# Reading a nanobody interface on PilZ

The surface this nanobody covers on the pilus assembly protein PilZ, from Rhizobium sp. Root1220, combines strands bearing leucine, valine and methionine with loops rich in glycine. It offers both greasy side chains and accessible backbone. Structures and outcomes here are all computed, with no affinity measurements behind them.

Target sequence: MEARQTPRRRTFIGGKILLNGGASVFDCTVKDLSTGGARLSLDGALAVPSEFELLLSDGRMFHCAVKWRRLNTLGVSTLPKEGS

Starting nanobody: QVQLQESGGGLEQAGDSLRLSCAASGLTSGLNFIGWFRQAPGKEREFVAYILWSVGLTYYTNSVKGRFTISRDNAKNTVYLQMNSLKPEDTAVYYCARRGYYDNVLLEENYAYWGQGTQVTVSS

Residues are numbered sequentially along each chain, without an antibody numbering scheme. Every substitution is in the nanobody, and each mutant is built on and compared with the working design, the best one so far.

## CDR3 and CDR1 around the target's Gly59 and Met61

What does Leu106His do in CDR3?

Result: Predicted binding is about the same. Leucine rests against the target's Asp58 and Gly59. Histidine keeps both contacts and adds a hydrogen bond to the Asp58 backbone. The gain may be offset by the cost of taking a polar group out of water.

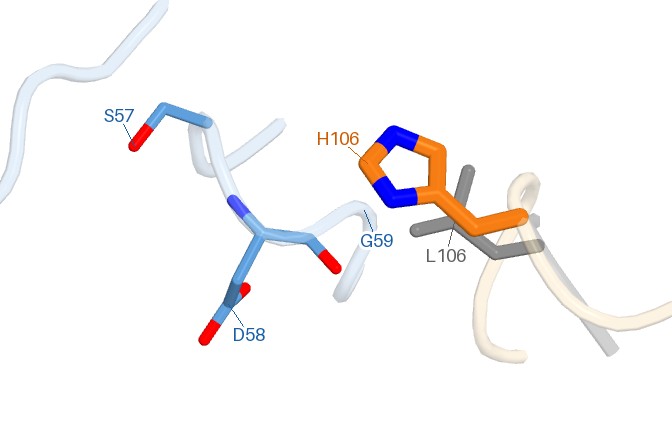
Leu106His beside target Ser57, Asp58 and Gly59, with the old side chain gray, the new one orange and target residues blue. Here and below, any dashes link polar atoms that lie close in one sampled model; the discussion ignores those that don't recur across predictions.

How does Asn104Tyr fare in the same loop?

Result: It is a poorer predicted binder. Asparagine hydrogen-bonds to the backbone of target Asp58 and lies against Gly59 and Arg60. The tyrosine mutant cannot be placed reliably, but a large ring probably cannot reproduce the small amide's bond.

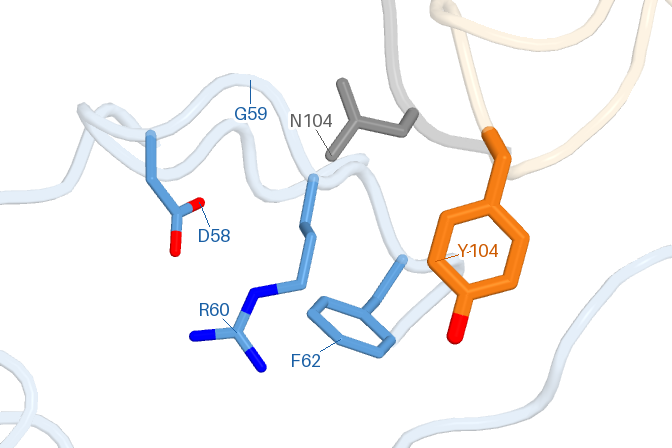
Asn104Tyr with target Asp58, Gly59, Arg60 and Phe62.

What happens with Phe33Ser in CDR1?

Result: The substitution is expected to reduce affinity. Phenylalanine covers the target's Leu55 and Met61, a natural match of hydrophobic surfaces. With serine the binding geometry becomes uncertain, plausibly because a small polar group leaves that patch uncovered.

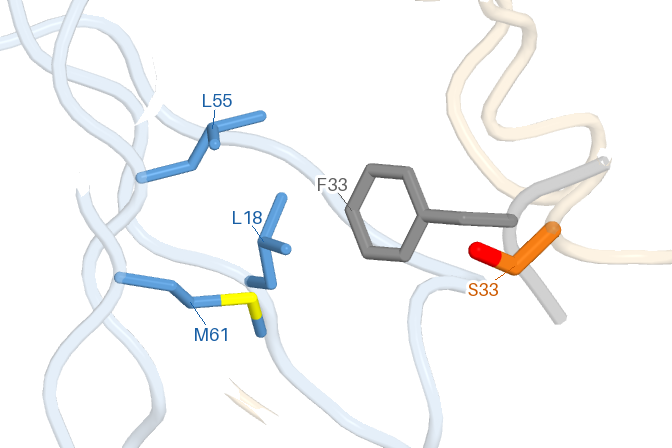
Phe33Ser, laid onto the earlier design's pose, with target Leu18, Leu55 and Met61.

## The CDR2 flank

Does Leu57Met make a difference?

Result: The two designs come out roughly level in the prediction. Both side chains lean on target Lys16, whose long carbon stem can suit either. The nanobody's Phe33 also picks up target Leu18, without an evident payoff.

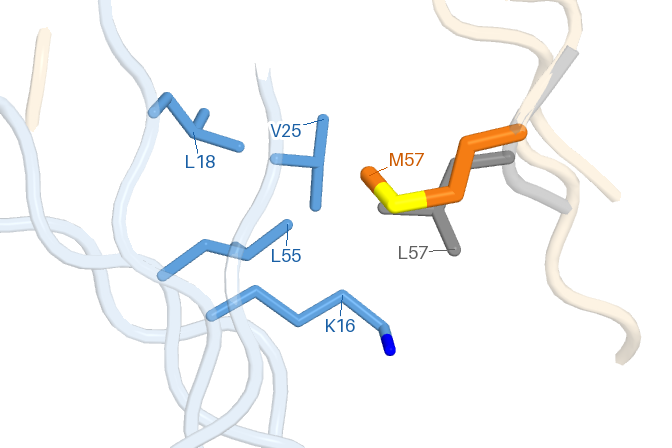
Leu57Met with target Lys16, Leu18, Val25 and Leu55.

And Tyr59Met, two residues along?

Result: Expected affinity hardly moves. Tyrosine only grazes target Ser57, while methionine settles against Ser57 and Asp58. These polar partners probably offer a greasy side chain little reward.

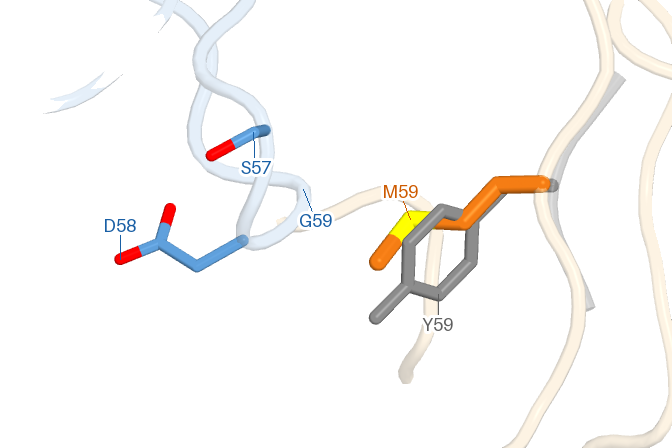
Tyr59Met with target Ser57, Asp58 and Gly59.

## CDR3 and the target's C-terminal tail

What comes of Tyr102Ser?

Result: It is a comparable predicted binder. The ring lies against target Lys81, which the shorter serine scarcely reaches. That contact appears to contribute little in this design.

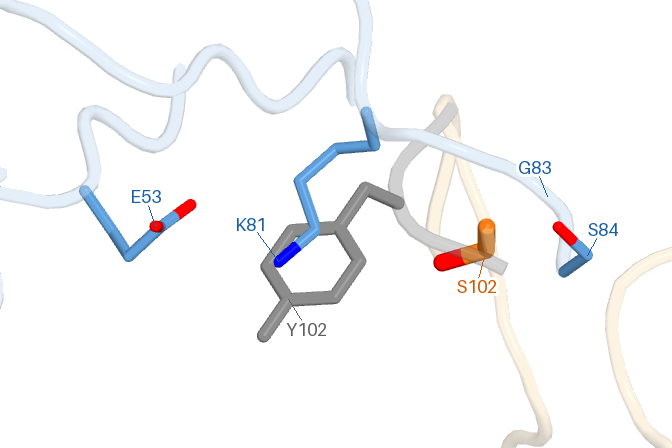
Tyr102Ser with target Glu53, Lys81, Gly83 and Ser84.

What about adding a side chain with Gly100Gln?

Result: The prediction is essentially unchanged. Glycine brushes the target's Gly83 and Ser84, and glutamine finds no lasting partner. There seems to be room here, but little for the amide to engage.

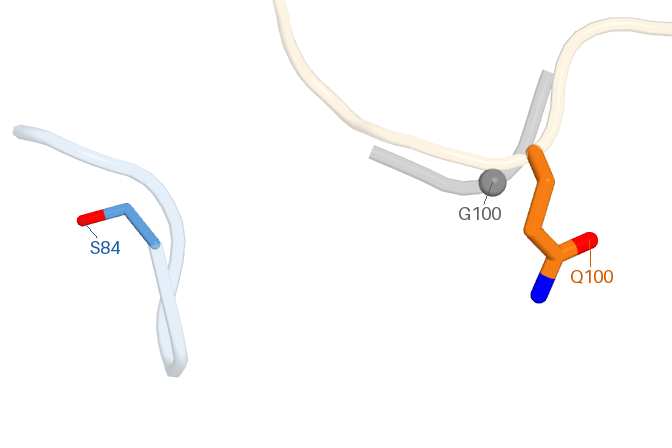
Gly100Gln near target Ser84.

## The CDR2 tip and the base of CDR3

How does the CDR2 tip respond to Val55Asp?

Result: The mutant comes out behind in the prediction. Valine sits against the target's Ala23 and Val25, whereas the aspartate version has no dependable placement. A likely problem is charge, since neither target residue can compensate a carboxylate for the water it sheds.

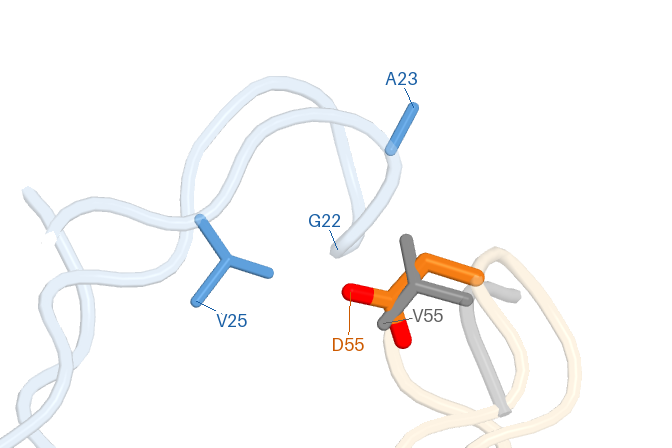
Val55Asp with target Gly22, Ala23 and Val25.

What follows from Arg98Pro at the start of CDR3?

Result: It is expected to reduce affinity. Arginine makes only glancing contact with target Ser84, too little to explain the outcome, and the mutant's pose is uncertain. Proline restricts the backbone and removes a hydrogen-bond donor, so it may distort the loop's foundation.

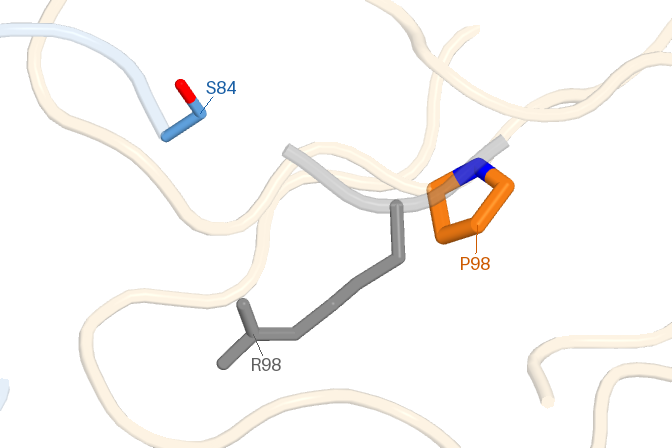
Arg98Pro near target Ser84.

## CDR2 and CDR3 near the target's Leu55 and Gly59

How do Tyr50Ala in CDR2 and Leu106Pro in CDR3 fare together?

Result: The double mutant is a poorer predicted binder. Beforehand, Tyr50 skims target Leu55 and Leu106 meets target Asp58 and Gly59. Afterward, no trustworthy arrangement emerges. Alanine could leave a cavity and proline could bend CDR3, but their effects cannot be separated.

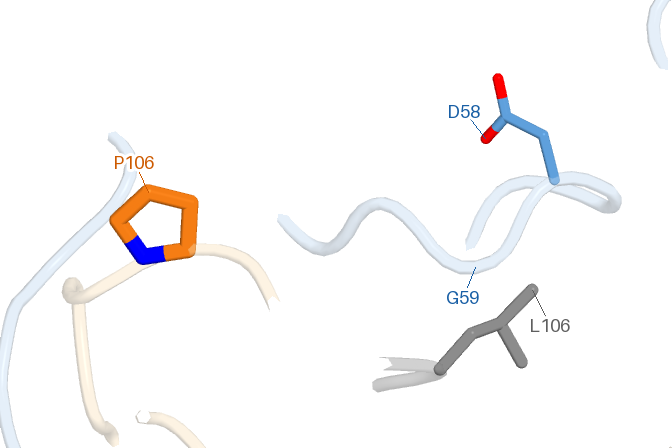
Leu106Pro from the double mutant, laid onto the earlier design's pose, with target Asp58 and Gly59.

What does reversing a charge with Asp103Arg do?

Result: Predicted affinity stays about where it was. Aspartate lightly touches target Gly59, Met61 and Lys81. Arginine forms a backbone-to-backbone hydrogen bond with Met61, while the nanobody's Asn104 loses contact with target Arg60. The new bond does not use the charged group, and charge seems to matter little here.

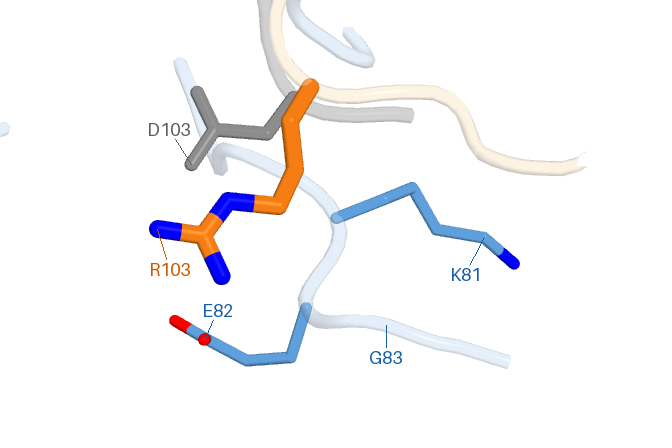
Asp103Arg with target Lys81, Glu82 and Gly83.

Does removing a hydroxyl with Tyr50Phe matter?

Result: The mutant is on a par with the working design in the prediction. Either ring just reaches target Leu55, so the hydroxyl looks dispensable. The nanobody's Asn104 again loses target Arg60, suggesting that this contact is not essential.

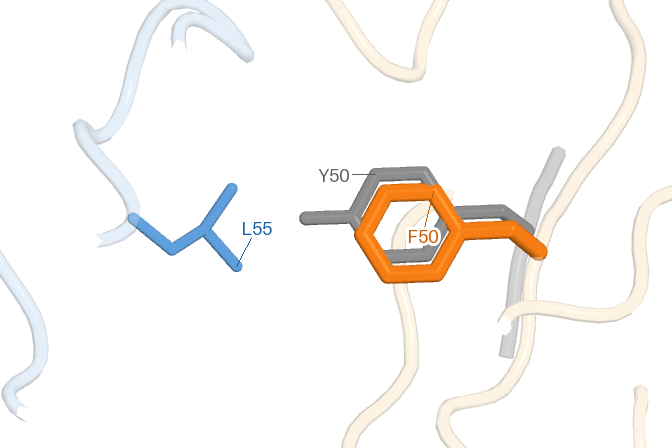
Tyr50Phe near target Leu55.

## CDR3 beside the target's Glu82 and Gly83

What is the effect of Tyr101Asn?

Result: It is expected to enhance affinity, and Asn101 enters the working design. Tyrosine rests on the target's Glu82 and Gly83, while asparagine has no persistent target contact. The contacts do not explain the gain. Perhaps a smaller polar residue suits the loop better, or spares a flexible target tail from being pinned down.

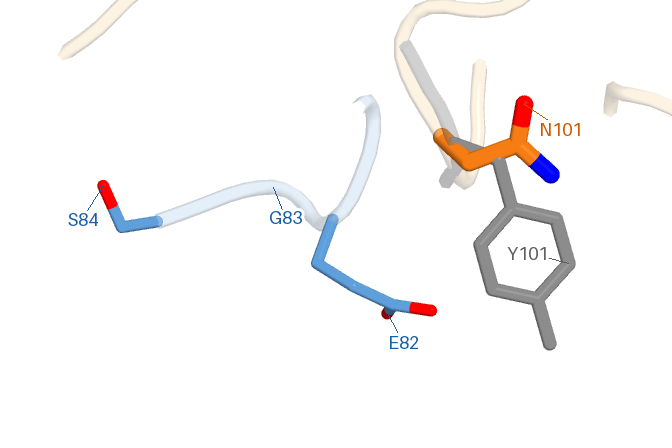
Tyr101Asn with target Glu82, Gly83 and Ser84.

## CDR2 at the target's Gly21–Ala23 turn

How does Val55Ser compare?

Result: It is a better predicted binder, and Ser55 is carried forward. Serine gives up valine's contact with target Val25, keeps Ala23 and hydrogen-bonds to the Gly22 backbone. Nearby, the nanobody's Ser54 gains bonds to the backbones of target Gly21 and Ala23, and its Leu52 meets Gly22. A small neutral hydroxyl seems to suit this exposed backbone, offering a hydrogen bond without aspartate's charge.

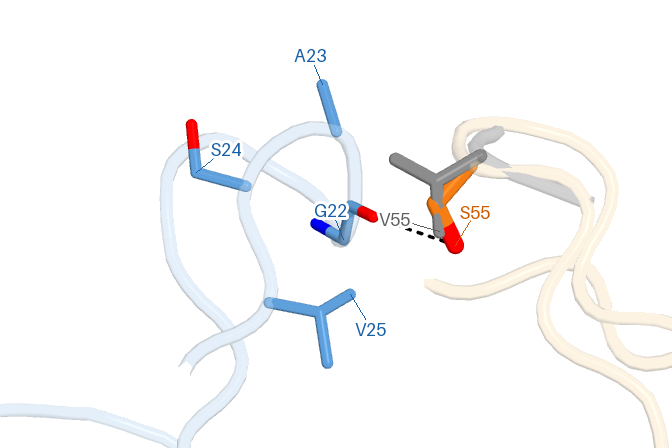
Val55Ser with target Gly22, Ala23, Ser24 and Val25.

What if Ser55Gly removes that side chain altogether?

Result: The mutant falls behind in the prediction, so serine stays. Glycine loses the bond to target Gly22 and makes only faint contact with Gly22 and Ala23. The nanobody's Ser54 also loses its bonds to Gly21 and Gly22, along with its packing against Gly22. Smallness alone is apparently not enough: Ser55 seems to hold its neighbor in place too.

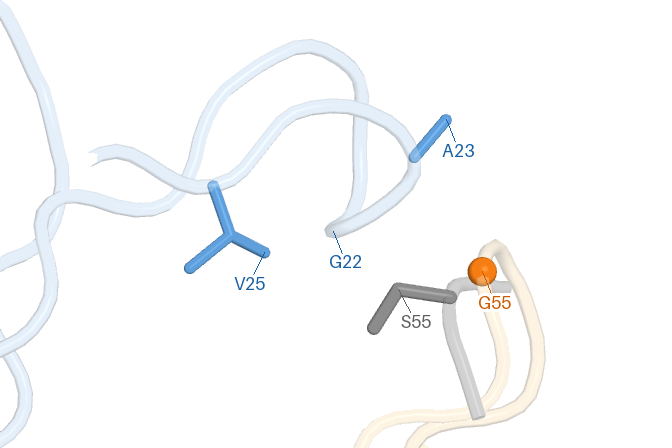
Ser55Gly with target Gly22, Ala23 and Val25.

## Along the CDR3 loop

How does Asn104Val play out?

Result: It is a far poorer predicted binder. Valine is close to asparagine in size, but its side chain cannot hydrogen-bond to the backbone of target Asp58, and the complex has no reliable pose. Taken with the tyrosine mutant, this suggests that the position needs a short, accurately placed polar group.

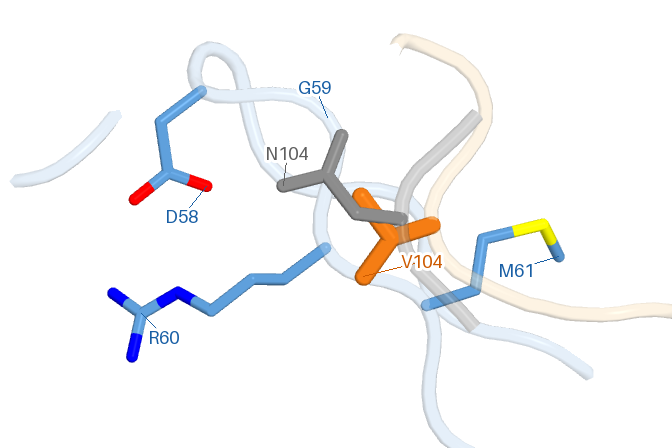
Asn104Val, laid onto the earlier design's pose, with target Asp58, Gly59, Arg60 and Met61.

What do Arg99Val and Asn110Ser do in combination?

Result: The pair comes out ahead in the prediction, and both are kept. Neither position has a steady hold on the target before or after. Elsewhere, the nanobody's Leu31 gains contact with target Met61, Leu57 with target Val25, and Tyr102 with target Gly83. Its Ser54 loses the bond to target Ala23, and its Val105 leaves target Leu55. An indirect adjustment of the loops is plausible, though neither substitution can be credited alone.

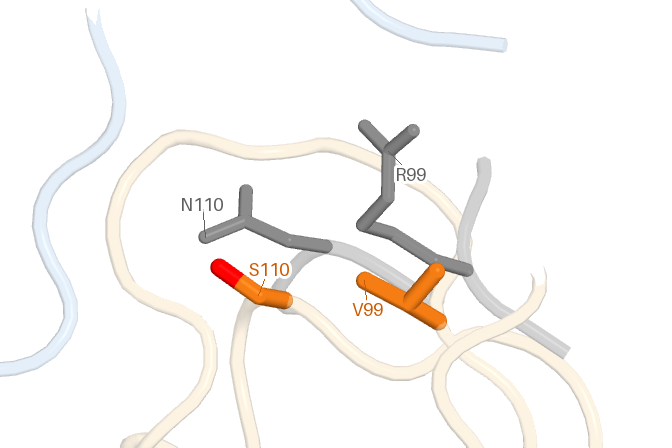
Arg99Val and Asn110Ser, with no target residue close enough to be drawn.

## The assembled interface

The best design overall carries Val55Ser, Arg99Val, Tyr101Asn and Asn110Ser. It is a far better predicted binder than the starting nanobody, and its interface is modelled with confidence.

Final nanobody: QVQLQESGGGLEQAGDSLRLSCAASGLTSGLNFIGWFRQAPGKEREFVAYILWSSGLTYYTNSVKGRFTISRDNAKNTVYLQMNSLKPEDTAVYYCARVGNYDNVLLEESYAYWGQGTQVTVSS

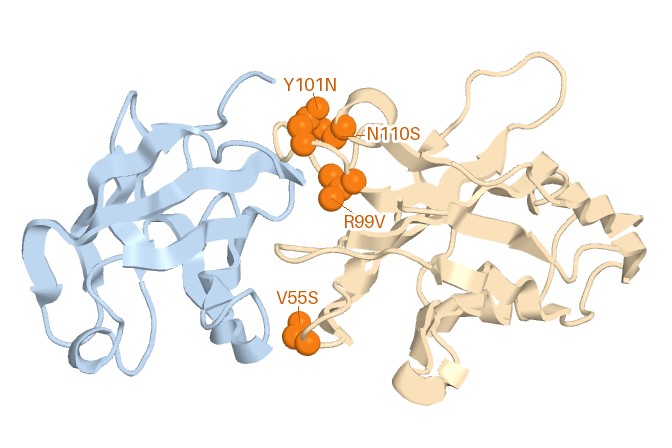
The final complex, with the target pale blue, the nanobody pale orange and side chains that differ from the start as orange spheres.

## What this target wants from a binder

The predictions favor hydrophobic cover for the target's strands. Nanobody Phe33 lies over target Leu55 and Met61, with nanobody Leu31 and Val105 also meeting Met61. Nanobody Leu52 covers target Leu18, and position 57 accepts leucine or methionine against target Lys16. Of these, only positions 33 and 57 are probed by substitution.

At the target's loops, the predictions favor small, neutral hydrogen-bonding side chains. Nanobody Ser54 and Ser55 engage the backbone at target Gly21 and Gly22. Nanobody Asn104 bonds to the backbone of target Asp58, while Val105 pairs its own backbone with target Gly59.

They also favor asparagine over tyrosine at nanobody position 101, and Val99 together with Ser110, although none of the three new residues grips the target. Extra contacts from nanobody positions 59 or 106 bring no clear predicted benefit.

The nanobody substitutions to avoid, by these predictions, are serine at 33, aspartate or glycine at 55, proline at 98, the pairing of Ala50 with Pro106, and tyrosine or especially valine in place of Asn104.